The site on this target is awkward because it mixes charge, grease and bare backbone. A helix offers acidic and basic side chains around a small hydrophobic patch. Beside it, strands and a loop offer aromatic rings, a histidine and several glycines, which have no side chain to hold. A binder has to match the charges, fill the greasy patch and hydrogen-bond to exposed backbone, all from one surface.

The target is a cystatin-B-like protein from Polypteridae, possibly one domain of a longer chain; cystatins are best known as inhibitors of cysteine proteases. The binder is a nanobody, numbered here straight along the chain rather than by an antibody scheme. Everything below, structures and outcomes alike, was computed by a structure prediction model, and none of it has been tested at the bench.

Target sequence: MAEVHGGWTAIKPADSNVKAICKEVRPDVEKRVGKSFEEFTPLQYTSLQKKGIDYWIKVHVGGEDSLHMKAHHSFGTFGEGTKIIIVDAKKSADELVPK

Starting nanobody: QVQLVESGGGLVQAGDSLRLSCAASGRTDNFLGAGWFRQALGKEREFVAVIYLISGRSYYTDSVKGRFTISRDNAKNTVYLQMNSLKPEDTAVYYCARGTSLRGKRYTRAEKYDYWGQGTQVTVSS

Structure prediction before any mutation:
């Protein structure tokens, strides 16, 4: 993947990996924001290679509302998984900009 | 929902190899990992191997390390277990499984897997 803006990849449509990540972390996101979403549809993402992989994901949650989420996917001796780092409330028109 | 079907089991002699297949149909893109478990007669189902579908990394129970290899073919939605240097103690019904939350040691715990195949018998004669 070509690197863009500080080593992040170009923005890509959600794929199988990001869909799996979003299903894994949805309960954690809902707990953090204090509500259950009727819709939780990953739309786009970018990623950054680190010790593991950082994902910056745009998730549509209904109407004109989206979340921009940073998630860290890590792996080690005893398996792998994804943790939520940042959850920002955004509008669907807002461009996905990693931070 | 996903449906899982194992195949490739059979009767072999010690030292032989077998390759098990786990074909998935339906919703196949929402899982963190795919695993194999086995259950010998009179024993509880035990962890054998897992492959994480994002990274392709694999983890094994100690008794099969170096002999068994889990792999995947994403185009066929199929996960494999190559079993080399088979021993009589490998005799069991082998089950494939898929899970969405397998962080840390959860990958060894059968109750953390959401979907299961029906199983395929592997019998290794001495």

In the starting model, CDR1 sat over the target's helix, where Asp29 formed a salt bridge with target Lys19 and Asn30 lay against target Lys23. In CDR2, Ile54 filled the greasy patch of target Asn17, Ile21 and His73, while Tyr52, Ser55, Arg57 and Tyr59 covered the strands and loop. CDR3 added Thr100 near target Lys23, Arg103 near target Asp28, and Tyr107 over target Phe78 and Gly79. Each round made one mutation in the running best, which changed only when a variant ranked higher.

The first round tested Arg103His in CDR3. Predicted affinity was about the same, and the running best stayed as it was. Arg103 had made a salt bridge with target Asp28, rested on target Gly81 and hydrogen-bonded to the backbone of target Thr82. His103 only grazed target Glu24, Glu80 and Gly81. The lost contacts would suggest a penalty, so they don't explain the level result.

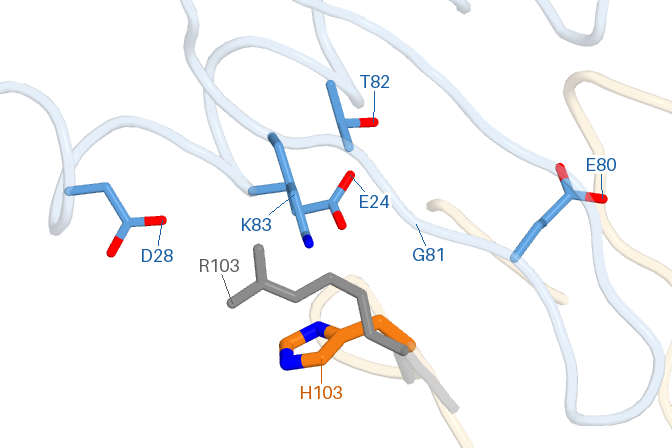
Arg103His, with the old side chain in gray, the new one in orange and target residues Glu24, Asp28, Glu80, Gly81, Thr82 and Lys83 in blue. The close-ups each come from a single predicted structure, whose polar contacts are dashed; the discussion ignores those that don't recur across predictions.

The next mutation was Ser55His in CDR2. It ranked far lower and was dropped. Ser55 was a small side chain hydrogen-bonded to target Glu80. The model gave no reliable placement for the histidine variant, so its contacts can't be read; the larger ring may simply have fitted poorly there.

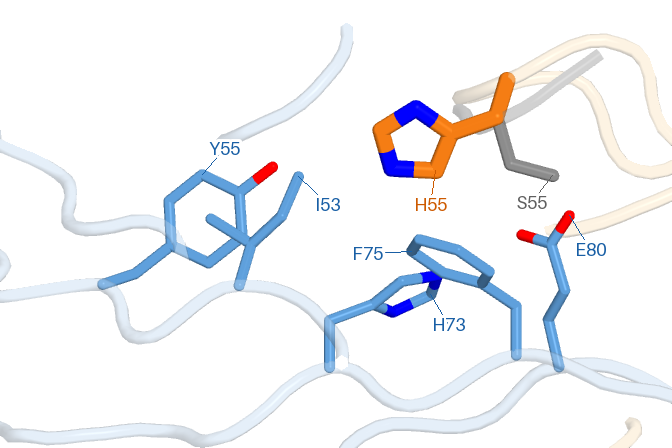
Ser55His, shown with target residues Ile53, Tyr55, His73, Phe75 and Glu80.

Ile54Thr followed, also in CDR2. Predicted affinity was far lower, and the running best kept Ile54. The isoleucine had been buried against target Asn17, Ile21 and His73. Threonine is smaller and more polar, so it probably filled this greasy patch less well, though the variant's pose was too uncertain to show what replaced those contacts.

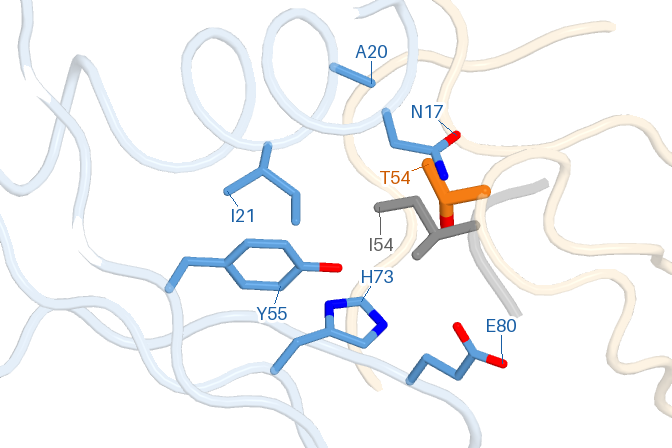
Ile54Thr, shown with target residues Asn17, Ala20, Ile21, Tyr55, His73 and Glu80.

At the end of CDR2, Tyr59Asn was tried. The variant ranked lower and was not kept. Tyr59 had hydrogen-bonded to the backbone of target Gly76 while its ring covered target Thr77 and Gly79. Asparagine can still hydrogen-bond but has no ring, and the loss of that broad surface is a likely reason. Again, no dependable pose came back.

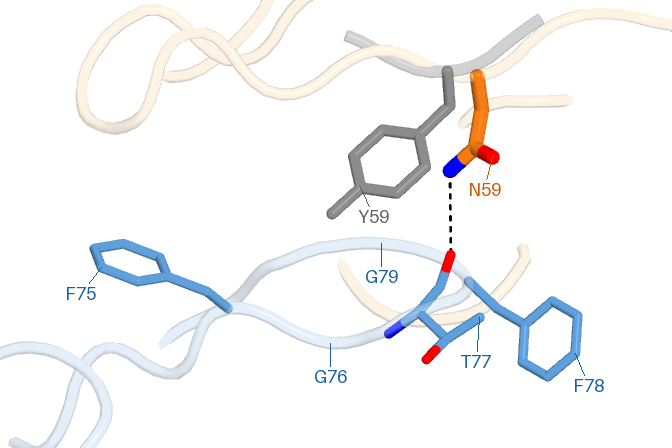
Tyr59Asn, shown with target residues Phe75, Gly76, Thr77, Phe78 and Gly79.

Position 103 came up again with Arg103Tyr. Predicted affinity was lower, so Arg103 stayed. Tyrosine carries no positive charge to pair with target Asp28, which may have counted against it. The model was not sure enough of the new pose to say what the ring touched.

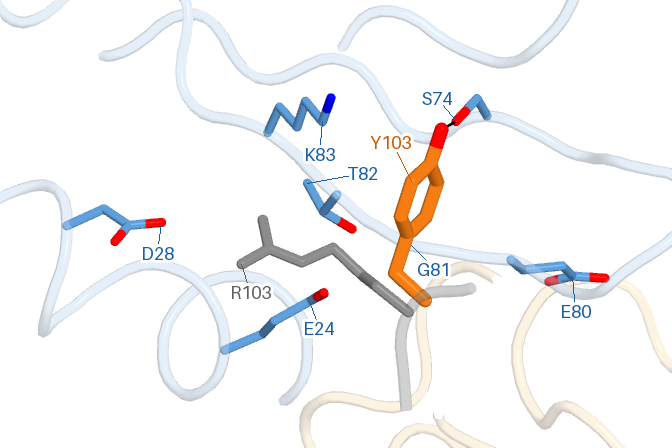
Arg103Tyr, shown with target residues Glu24, Asp28, Ser74, Glu80, Gly81, Thr82 and Lys83.

In CDR1, the mutation was Asn30Gly. It ranked higher and became the running best. The asparagine side chain had lain against target Lys23; without it, the backbone of Gly30 hydrogen-bonded to target Ser16. Elsewhere, Arg103 gained a salt bridge with target Glu24. Removing the side chain may have let the loop sit closer to the helix.

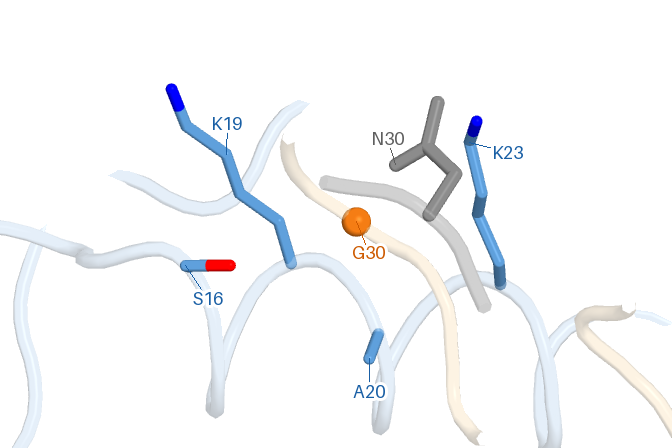
Asn30Gly, shown with target residues Ser16, Lys19, Ala20 and Lys23.

With Gly30 in place, Leu53Phe was tested in CDR2. Predicted affinity was higher, and Phe53 was carried forward. Both side chains made only glancing contact with target Asn17, and Tyr52 lost its hydrogen bond to the backbone of target Glu80. The contacts therefore leave the gain unexplained.

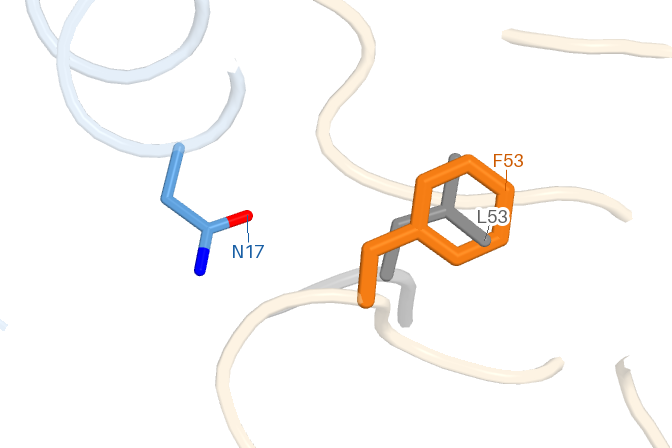
Leu53Phe, shown with target residue Asn17.

Arg103Met was then made in this new background. The variant ranked lower, and the running best was unchanged. By now Arg103 made salt bridges with both target Glu24 and Asp28 and hydrogen-bonded to the backbone of target Thr82. Met103 lay against target Glu24, Gly81 and Thr82 but could form neither salt bridge. Tyr52, Tyr59 and Tyr107 each picked up a contact, and these did not make up the difference. The lost charge is the likely reason.

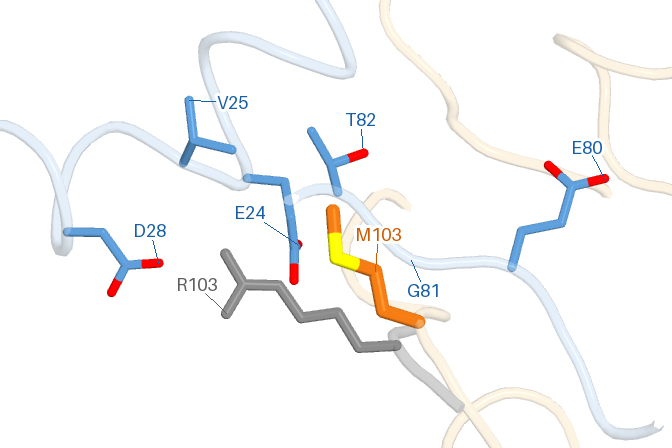
Arg103Met, shown with target residues Glu24, Val25, Asp28, Glu80, Gly81 and Thr82.

Ser55Tyr was the next mutation. Predicted affinity was much the same, so Ser55 stayed. Ser55 touched target Phe75 and hydrogen-bonded to target Glu80. Tyr55 spread over many more target residues, from Gly52 and Ile53 to His73, Ser74, Phe75 and Glu80, and its backbone hydrogen-bonded to Glu80. Meanwhile Arg103 lost its salt bridge with target Glu24, which may have offset part of the gain.

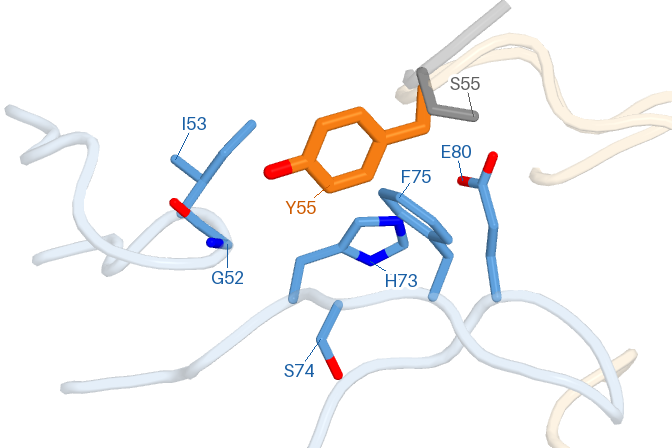
Ser55Tyr, shown with target residues Gly52, Ile53, His73, Ser74, Phe75 and Glu80.

Tyr59Ser came next. It ranked lower and went no further. Tyr59 still bonded to the backbone of target Gly76 and covered Thr77 and Gly79, whereas Ser59 made no steady contact with the target. Arg103 gained contacts with target Glu80 and Gly81, but serine was probably too short to replace the tyrosine.

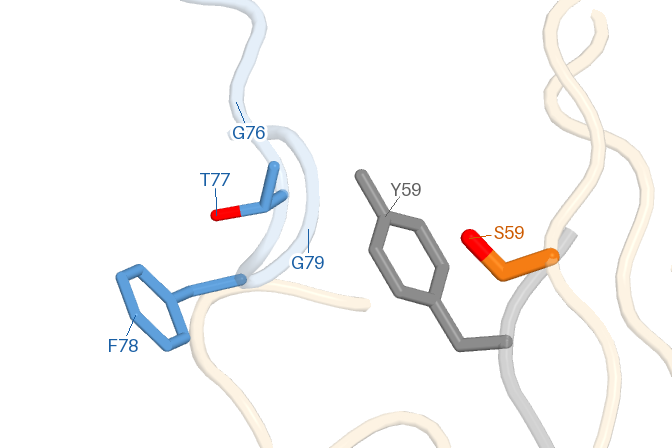
Tyr59Ser, shown with target residues Gly76, Thr77, Phe78 and Gly79.

In CDR3, Gly104Glu was tried. The ranking hardly moved, and Gly104 was retained. The backbone hydrogen bond between this position and target Glu80 survived the change, which may be why the new side chain mattered little. Around it, Tyr52, Tyr59 and Tyr107 gained contacts while Arg103 lost its bond to the backbone of target Thr82.

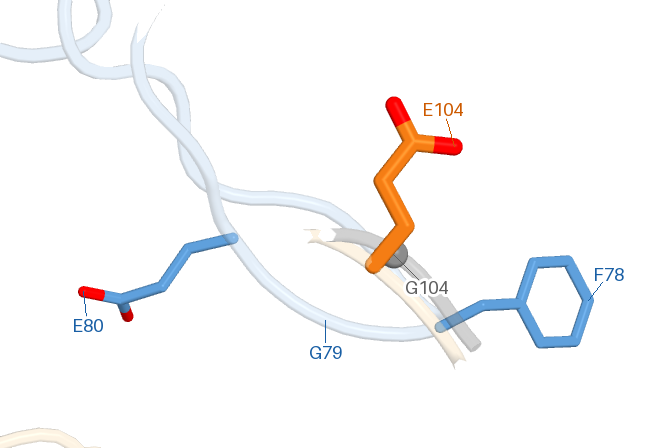
Gly104Glu, shown with target residues Phe78, Gly79 and Glu80.

Tyr52Phe removed a single hydroxyl group in CDR2. Predicted affinity was higher, and the variant became the running best. Tyr52 had rested on target Gly79 and Glu80; Phe52 kept the contact with Glu80. Tyr59 gained a hydrogen bond to the backbone of target Gly79, and Tyr107 one to the backbone of target Phe78, while Arg103 no longer lay against target Glu24. The hydroxyl was evidently not needed in the model, and the neighbors' new bonds may account for the gain.

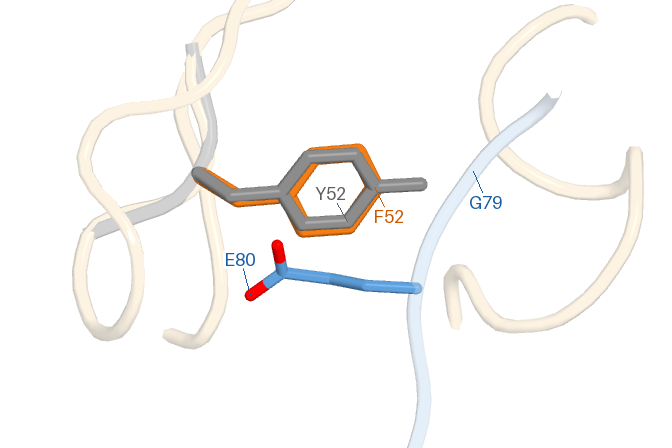
Tyr52Phe, shown with target residues Gly79 and Glu80.

Arg103Met was repeated on this updated design. This time it ranked far lower, and Arg103 was kept. The arginine had paired with target Asp28 and bonded to the backbone of target Thr82. Methionine again lay against target Glu24, Gly81 and Thr82, but an uncharged side chain could not restore the salt bridge, the probable cost here.

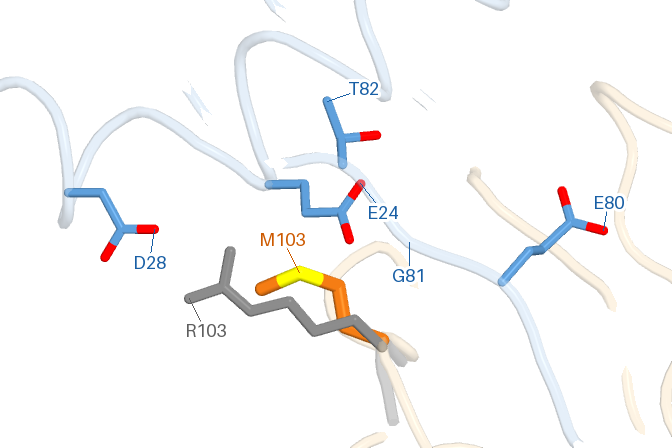
Arg103Met in the updated design, shown with target residues Glu24, Asp28, Glu80, Gly81 and Thr82.

Tyr59Asn was repeated too. Predicted affinity was lower once more, and Tyr59 stayed. The tyrosine now bonded to the backbone of target Gly76 and Gly79 and covered Thr77, Phe78 and Gly79. Asn59 kept just one hydrogen bond, to the backbone of target Thr77. Arg103 also lost its salt bridge with target Asp28. Leu32 and Phe52 gained some contact, but the missing aromatic surface probably outweighed it.

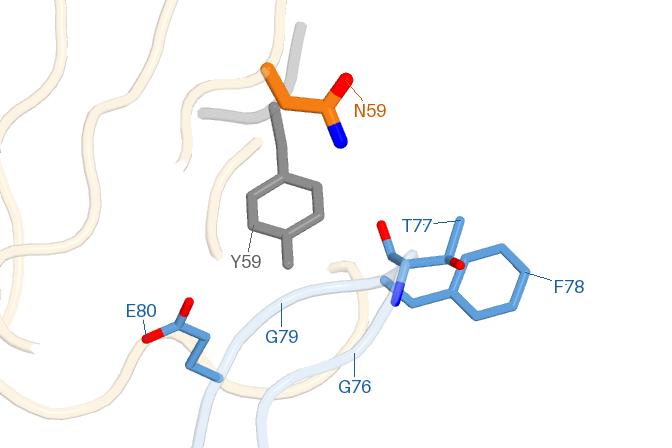
Tyr59Asn in the updated design, shown with target residues Gly76, Thr77, Phe78, Gly79 and Glu80.

Arg103Phe was the following mutation. The variant ranked lower, leaving the running best as it was. Phe103 touched more target residues than the arginine had, among them Glu24, His73, Glu80, Gly81 and Thr82. It could not pair with target Asp28, though, and a greasy ring beside acidic residues is likely a poor trade for a positive charge.

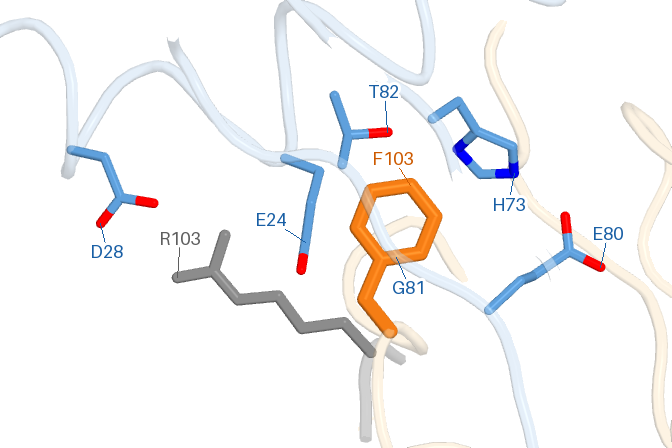
Arg103Phe, shown with target residues Glu24, Asp28, His73, Glu80, Gly81 and Thr82.

Phe53Leu reversed an earlier mutation. Predicted affinity was lower, so Phe53 remained. Both residues only skimmed target Asn17, and the one recorded loss was the hydrogen bond from Tyr59 to the backbone of target Gly79. The preference for phenylalanine thus held in both directions, still without a direct contact to explain it.

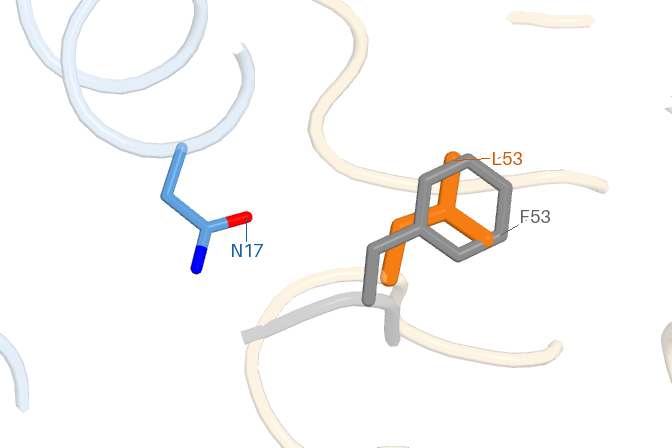
Phe53Leu, shown with target residue Asn17.

In CDR1, Leu32Met was tested. It ranked higher and became the running best. Leu32 had made slight contact with target Ala20, Glu24 and His73; Met32 lay firmly against all three and against Ile21. The longer, flexible side chain probably reached the greasy patch better. Nearby, the backbone of Leu102 gained a hydrogen bond to target Glu24, and Arg103 again rested on that residue.

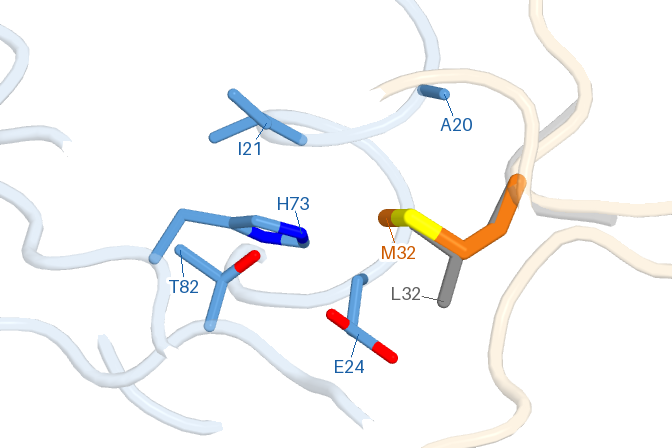
Leu32Met, shown with target residues Ala20, Ile21, Glu24, His73 and Thr82.

Lys105Glu reversed a charge in CDR3. Predicted affinity stayed level, and Lys105 was kept. The lysine had only grazed target Phe78, and the glutamate made no steady contact at all. A side chain this marginal to the interface probably had little to lose.

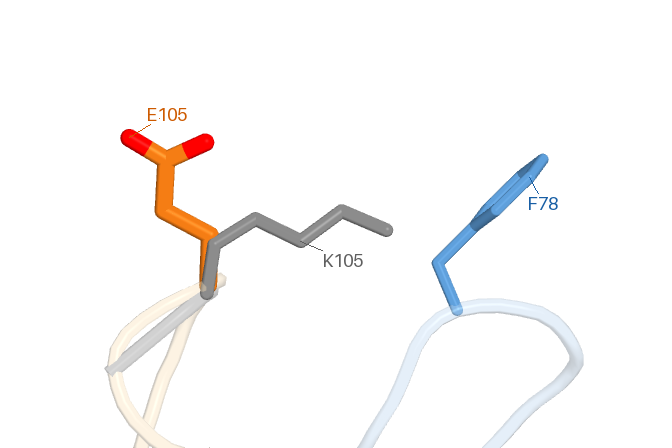
Lys105Glu, shown with target residue Phe78.

Ser55Phe was also tried. It ranked far lower, and Ser55 stayed. The whole binder shifted: Phe55 took over the patch of target Asn17, Ile21 and His73, which Ile54 had filled. Asp29 swapped its salt bridge from target Lys19 to Lys23, and Gly30 lost its backbone bond to target Ser16. Phenylalanine cannot hydrogen-bond to target Glu80 as serine did, and its greasy ring may have favored the displaced pose.

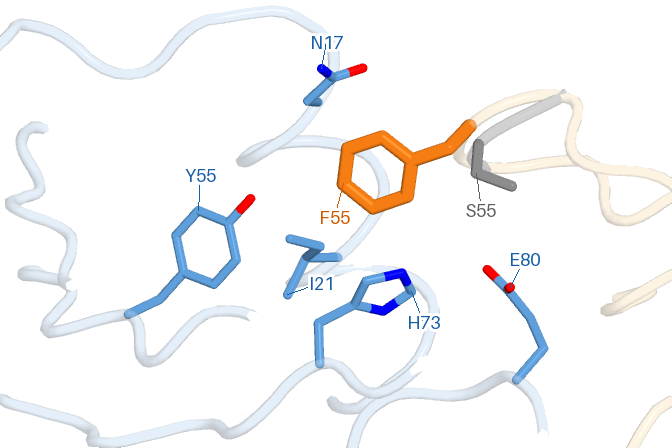
Ser55Phe, with the old binder laid onto the new pose, shown with target residues Asn17, Ile21, Tyr55, His73 and Glu80.

The overall best was therefore the design carrying Asn30Gly, Leu53Phe, Tyr52Phe and Leu32Met. It ranked far higher than the starting nanobody, with a confidently predicted interface.

Best design: QVQLVESGGGLVQAGDSLRLSCAASGRTDGFMGAGWFRQALGKEREFVAVIFFISGRSYYTDSVKGRFTISRDNAKNTVYLQMNSLKPEDTAVYYCARGTSLRGKRYTRAEKYDYWGQGTQVTVSS

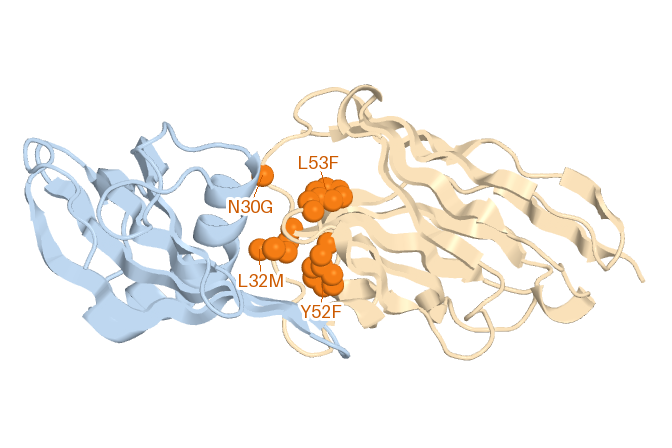
The whole final complex, with the target in pale blue, the binder in pale orange and the side chains that differ from the start as orange spheres.

For this target, the predictions favor a binder that keeps a greasy side chain at 54 for the patch of target Asn17, Ile21 and His73; isoleucine served, and threonine was far worse. Methionine at 32 extended that cover and was favored over leucine. Position 59 wants a tyrosine, which combines a broad ring with hydrogen bonds to the glycine-rich backbone; asparagine and serine both fell short.

Position 103 favors arginine, near target Asp28 and Glu24. Tyrosine, methionine and phenylalanine all ranked lower, even where they gained contacts. Histidine matched arginine in the starting design, so the salt bridge can't be the whole story. At 55, a small serine bonded to target Glu80 is the safe choice. Tyrosine equaled it, but histidine and phenylalanine were far worse, so size alone does not decide the matter.

Glycine at 30 and phenylalanine at 52 were each favored in a single comparison, and phenylalanine at 53 in two, for reasons the contacts leave open. Positions 104 and 105 tolerated glutamate, so they look like places to adjust other properties. Above all, the predictions advise against trading arginine's charge at 103 for grease, or giving up the ring at 59. They also show that more contacts do not by themselves mean a higher rank.